Interviewer: The target is a phenylacetic acid degradation-related protein from Bacillota, possibly a single domain of it: METWLVNKVEELFKNNPLSSRLDINILSLGHGEVTMSMPITNEIHTNVYGFIHGGSFSTLADSVMGVACLTVGKLVVTSDMSVKFISNSKTSPEIIGLGKIIHNGKNLIITEAEIRDKNQHLLVKAQGSYFVQGSIEKASLL

The starting nanobody, numbered sequentially like the target, is: QVQLVESGGGLVQPGRSLRLSCAASGYDIRLSAVAWYRQAPGKQRELVASIYISGKTKYADSVKGRFTISRDNGKNTVYLQMNSLKPEDTAVYYCNVYALGYWGQGTQVTVSS

Computed backbone of the complex, before any changes:
């Protein structure tokens, strides 16, 4: 990835209020591949039973898949997302999401994601489709 | 070839400072979170400090206020400034670039009175 694109991806993600409120952080950026962490804070990220909330999982999955599209220079909107909740935990302090592009179409990008705990135990598998709205432009004045 | 070179360790008296460096080549460290870990003899490796792509930092309680992690993207290097060193800080210090999934050779820090 070129420096200007890294900076633009970080700027776009930094300004997302939902990911900021959930303390989601980018761990690595690659070409069509993104890893993020989300800490698990009780009564922020958990349901009434103390397990990780399905919404917390879904937000992390959407974040890694959506930002993966940004890493190939494309602005997108989510068309659909399917999330399989495979396992959960009351004690995980942090979860790690990995998002990948599986088809980089001109108008439609197909992605997948997986979420694991710190012991690499699989918690979530997801897939999503993203409509291409345009290209990320190199900033000319900042 | 991707390389990580840790440096800046040494023998110092309590209360002194050291600055550790982790210089990367063949990989742009702007693409990854970077962390410093340390391992004292007979102990498990422990997290000391992290810096995310955003510039956000995180510290172990035992080093807060004394250690500062920073990044110089122009030099492709991450630093650990260690002030007010204590004998308990004696360890081998390792740089970890998250995306690379491996460790450097480490640099020894010894704090002795």

Designer: Every structure and every effect on binding here is computed rather than measured.

Interviewer: The first trial changes the binder's Arg30 to Ser and Lys56 to Asn. What happens?

Designer: The pair scores below the starting design, which remains the working design. Arg30, in CDR1, hydrogen-bonds to and rests against the target's helical Thr3, while Lys56, in CDR2, forms a salt bridge with the target's Asp23. The shorter, neutral replacements only graze the target's Val6 and Asn25, respectively, and binder Leu31 loses its contact with target Met1. Lost reach and charge are plausible causes, but neither edit is isolated.

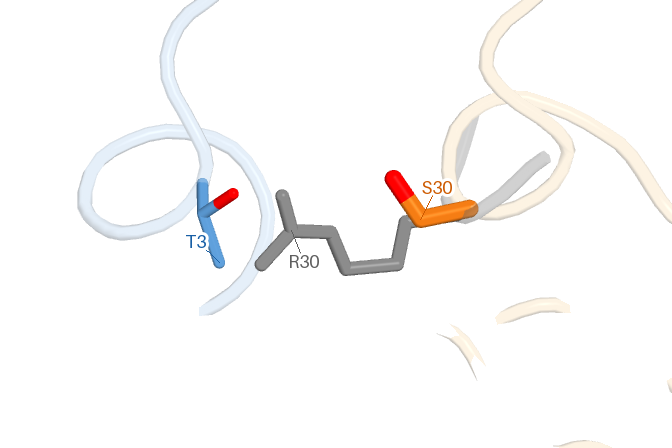
Arg30 to Ser near Thr3, with the old side chain in gray, the new one in orange and the target in blue. Dashes in these pictures mark polar contacts in a single prediction; a bond that most other predictions lack is treated as absent in the text.

Interviewer: What about Tyr52 to Met with Tyr98 to Val?

Designer: That underperforms the working design in silico and is dropped. Met52 still lies against Asn25 and Leu27 on a target strand, as the tyrosine does. In CDR3, Val98 keeps the contact with target Leu27 but gives up Thr35. Binder Leu31 and Ile53 also lose touch with target Met1 and Ile26, respectively. The aromatic rings may simply cover this surface better.

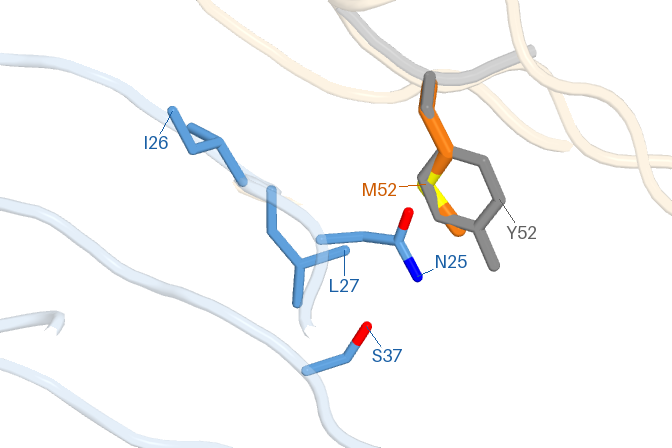
Tyr52 to Met beside the target's Asn25, Ile26, Leu27 and Ser37.

Interviewer: And Ser32 to Leu, in CDR1?

Designer: It scores below the working design, so the serine stays. Both residues only brush the target's Leu27 and Ser28. Elsewhere, binder Tyr27 gains a hydrogen bond to the backbone of target Leu29, but Leu31 comes away from target Met1 and Tyr98 from target Thr35. The extra bulk seems to disturb other contacts without adding much itself.

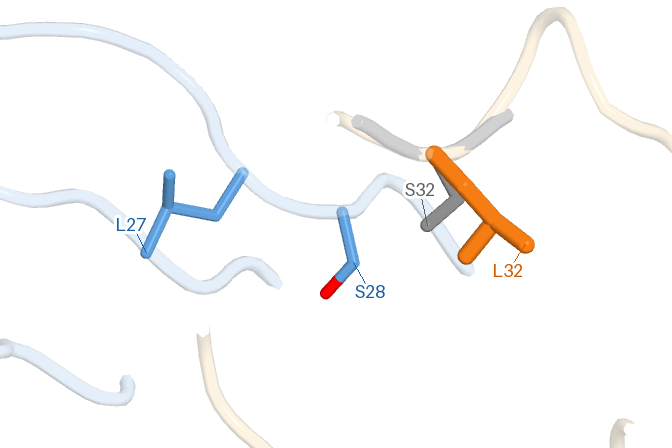
Ser32 to Leu next to the target's Leu27 and Ser28.

Interviewer: How does Leu31 to Ile fare?

Designer: It underperforms in silico, and leucine is retained. The backbone hydrogen bond between this CDR1 position and target Leu29 survives, but packing against target Met1 disappears. Isoleucine is the same size but branches closer to the backbone, so shape probably matters here.

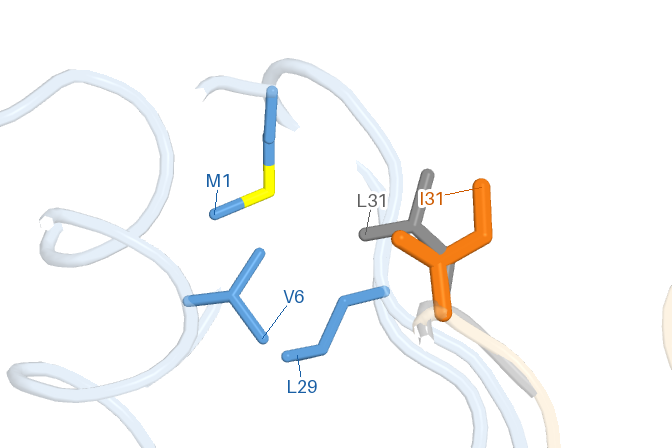
Leu31 to Ile with the target's Met1, Val6 and Leu29.

Interviewer: Next is Lys56 to Arg.

Designer: Arginine scores below lysine and is not kept. It preserves the salt bridge to target Asp23 and adds a hydrogen bond to target Asn25, so the contacts don't explain the decline.

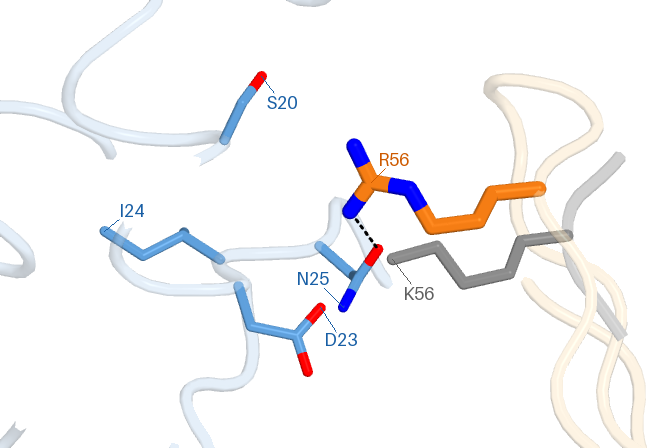
Lys56 to Arg near the target's Ser20, Asp23, Ile24 and Asn25.

Interviewer: Suppose Ser32 to Leu comes with Tyr98 to Pro?

Designer: Together they outperform the working design in silico, and both are carried forward. Leu32 again only brushes target Leu27 and Ser28, and Pro98 trades the tyrosine's packing for a light touch on target Leu27. However, binder Ala99 now settles against target Leu27 and Thr35, and Arg30 gains a hydrogen bond to the backbone of target Met1. Leu31 loses target Met1, and Ile53 loses target Ile26.

Since Leu32 alone scores lower, the proline appears to make the difference, perhaps by reshaping CDR3 to bring Ala99 in. Whether it needs Leu32 is untested.

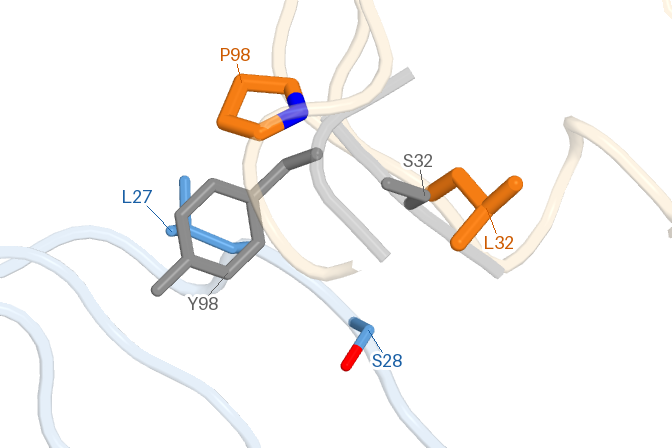
Tyr98 to Pro and Ser32 to Leu by the target's Leu27 and Ser28, with the old binder overlaid on the new pose.

Interviewer: What comes of Tyr52 to Thr with Ala99 to Gln?

Designer: The result scores far below the working design and is discarded. Beforehand, Tyr52 covers target Asn25 and Leu27, and Ala99 meets Leu27 and Thr35. Afterwards, the prediction cannot place the binder reliably, so there are no new contacts to read. Shrinking one partner of target Leu27 while making another larger and polar may spoil the fit, though either edit could be responsible.

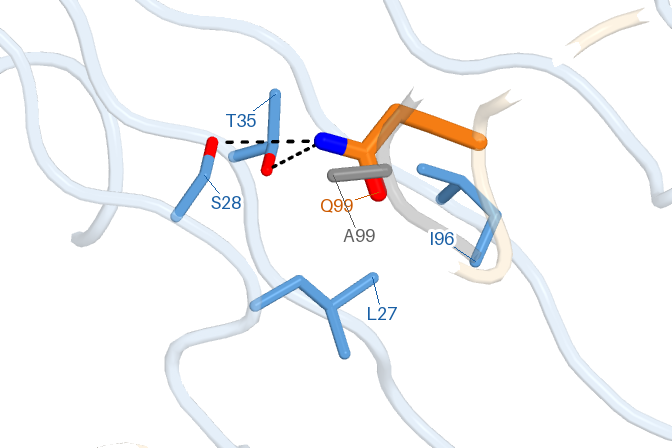
Ala99 to Gln with the target's Leu27, Ser28, Thr35 and Ile96.

Interviewer: And Lys58 to His, in CDR2?

Designer: Histidine underperforms in silico, so lysine stays. In the working design, Lys58 forms a salt bridge with Asp23 in a target loop, whereas His58 makes no consistent contact. Being shorter and mostly uncharged at neutral pH, it is probably a poor partner for the aspartate.

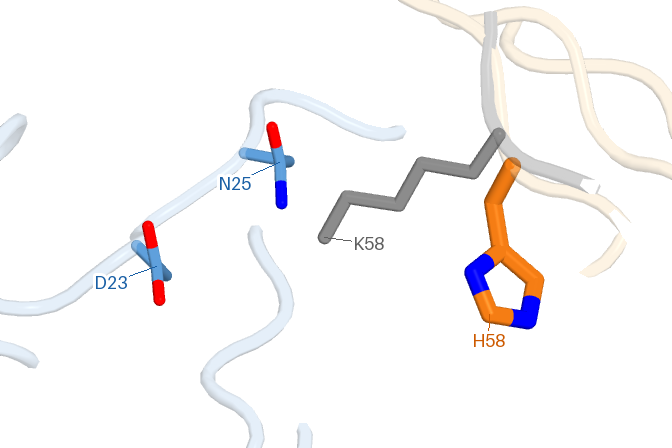
Lys58 to His near the target's Asp23 and Asn25.

Interviewer: What does Arg30 to Pro do?

Designer: It scores far below the working design and is set aside. Arg30 hydrogen-bonds to the target's Thr3 and Met1 backbone, while Pro30 holds on to nothing. Proline cannot donate a hydrogen bond, and its ring may also constrain CDR1 right beside the backbone pairing at position 31.

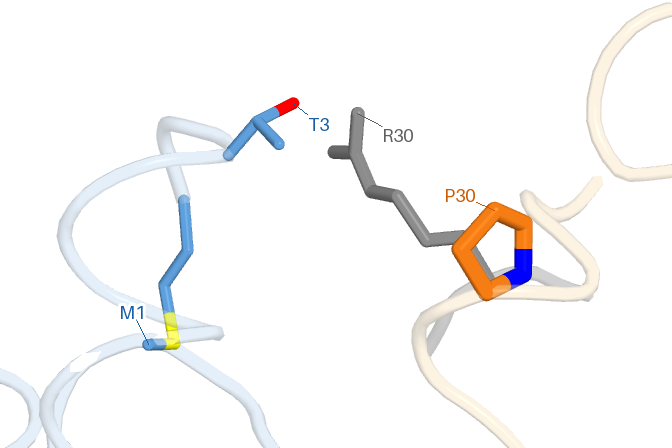
Arg30 to Pro beside the target's Met1 and Thr3.

Interviewer: How about Leu31 to Tyr?

Designer: This underperforms by a wide margin in silico, and Leu31 remains. Tyrosine keeps the backbone bond to target Leu29, leans on target Val6 and hydrogen-bonds to the backbone of target Met1. Meanwhile, binder Arg30 loses its own bond to that backbone. The larger ring may displace its neighbor, although that exchange hardly accounts for so large a drop.

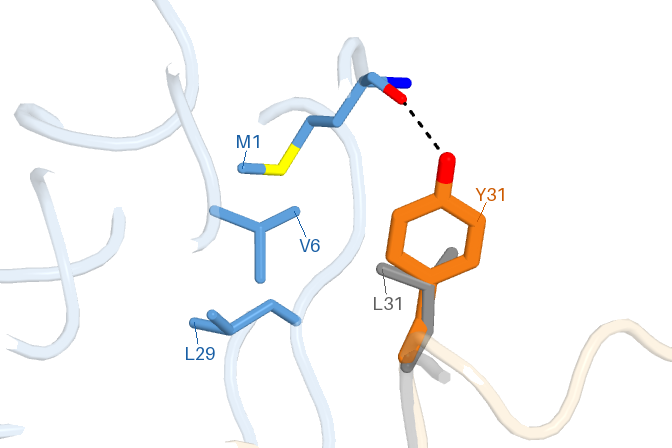
Leu31 to Tyr among the target's Met1, Val6 and Leu29.

Interviewer: Then Val34 to Met, in CDR1?

Designer: It scores above the working design and is adopted. Neither residue makes a lasting contact with the target, so the interface offers no explanation. Position 34 usually faces a nanobody's core, where methionine might support the loop better.

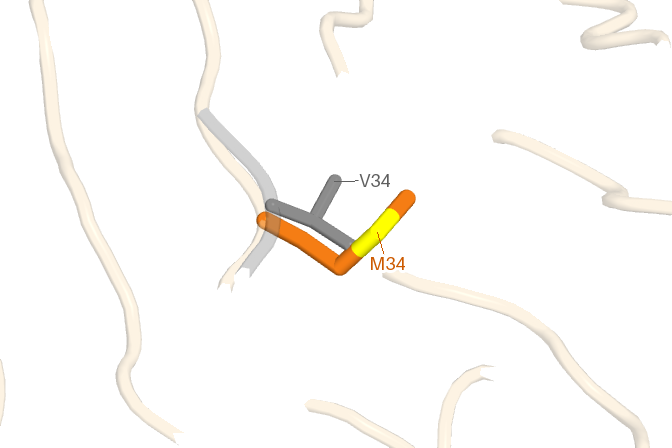
Val34 to Met, with no target residue close enough to draw.

Interviewer: What about Leu31 to Asp with Leu32 to Lys?

Designer: The charged pair scores below the working design, and both leucines stay. Asp31 retains the backbone bond to target Leu29 and also presses against that residue. Leu32 by now packs against target Ser28, and Lys32 does the same while adding a hydrogen bond. Despite these gains, putting charges near the target's nonpolar side chains may carry a cost in shedding water.

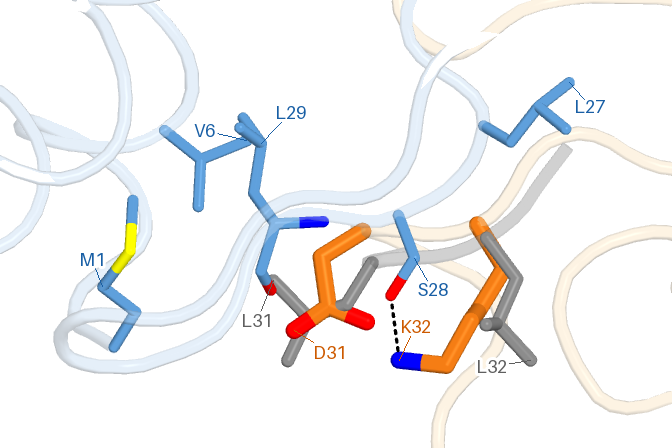
Leu31 to Asp and Leu32 to Lys with the target's Met1, Val6, Leu27, Ser28 and Leu29.

Interviewer: And the binder's Tyr27 to Lys?

Designer: It scores about level with the working design, which keeps its tyrosine. This CDR1 residue only skims target Leu29, and lysine makes no regular contact, so little seems to be at stake.

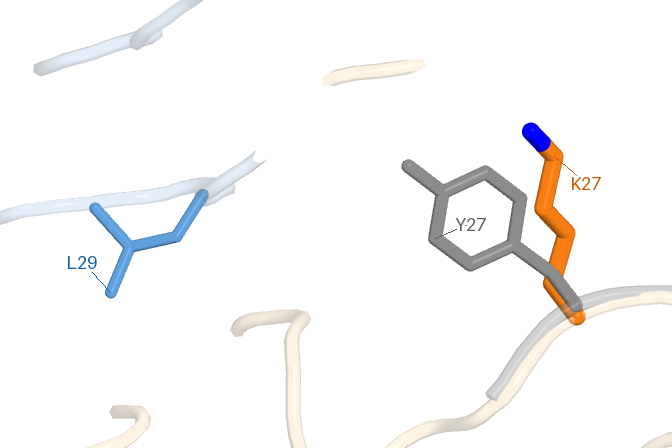
Tyr27 to Lys near the target's Leu29.

Interviewer: What follows from Leu31 to Thr with Pro98 to Val?

Designer: That combination falls far below the working design in silico and is not taken up. Thr31 keeps the backbone bond to target Leu29 and adds packing there, while Val98 rests on target Leu27, as Pro98 now does. The contacts don't account for the loss. Both new residues branch near the backbone and might alter their loops, but their effects can't be separated.

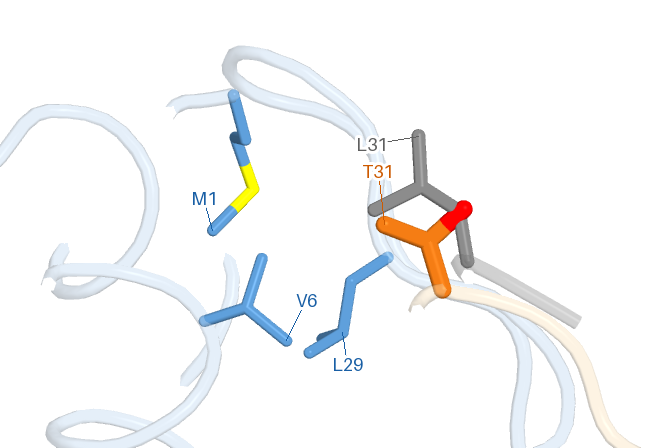
Leu31 to Thr with the target's Met1, Val6 and Leu29.

Interviewer: How does Leu100 to Phe do, in CDR3?

Designer: Phenylalanine outperforms leucine in silico and joins the working design. Leu100 has no persistent target contact, whereas Phe100 just reaches the target's Ser28 and Thr35. The ring may extend the patch beside Ala99, though such light contact makes that tentative.

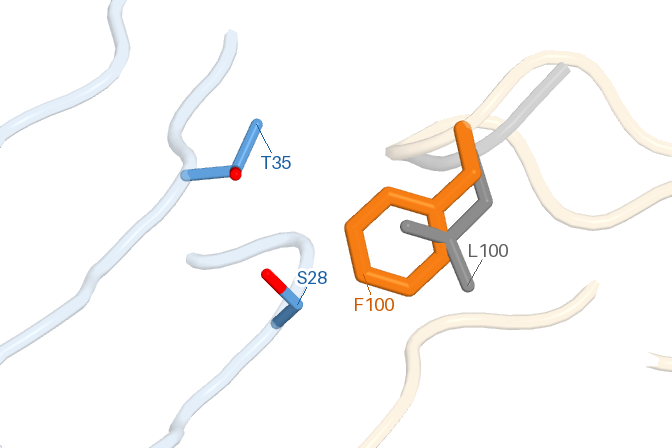
Leu100 to Phe by the target's Ser28 and Thr35.

Interviewer: Which design is best overall?

Designer: The one carrying Leu32, Met34, Pro98 and Phe100 scores far above the start, with a confidently predicted interface. Its sequence is: QVQLVESGGGLVQPGRSLRLSCAASGYDIRLLAMAWYRQAPGKQRELVASIYISGKTKYADSVKGRFTISRDNGKNTVYLQMNSLKPEDTAVYYCNVPAFGYWGQGTQVTVSS

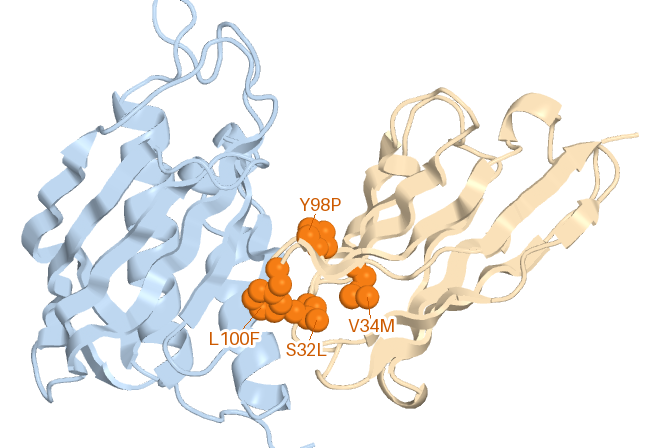
The final complex, with the target in pale blue, the binder in pale orange and the changed side chains as orange spheres.

Interviewer: So what does this target want from a binder?

Designer: The predictions favor a binder that lies along the target strand from Asn25 to Leu29. Binder Leu31 and Ala33 pair backbone to backbone with target Leu29 and Leu27, respectively. Target Leu27 is the hub, surrounded by the binder's aromatic Tyr52, small Ala33 and Ala99, and rigid Pro98. Nonpolar Leu32 and Ile53 cover target Ser28, with Ile53 also reaching Leu29 and Glu10.

Polar contacts hold the edges: binder Arg30 with the target's Met1 backbone, lysines 56 and 58 with target Asp23, and framework Tyr37 with target Lys118. The predictions also favor methionine at binder position 34 and phenylalanine at 100, for less clear reasons.

They disfavor proline at 30, arginine at 56, histidine at 58, and every tested replacement of Leu31. Paired edits also caution against removing the ring at 52 or enlarging 99. Added contacts alone are a poor guide, since several variants gain them and still score lower.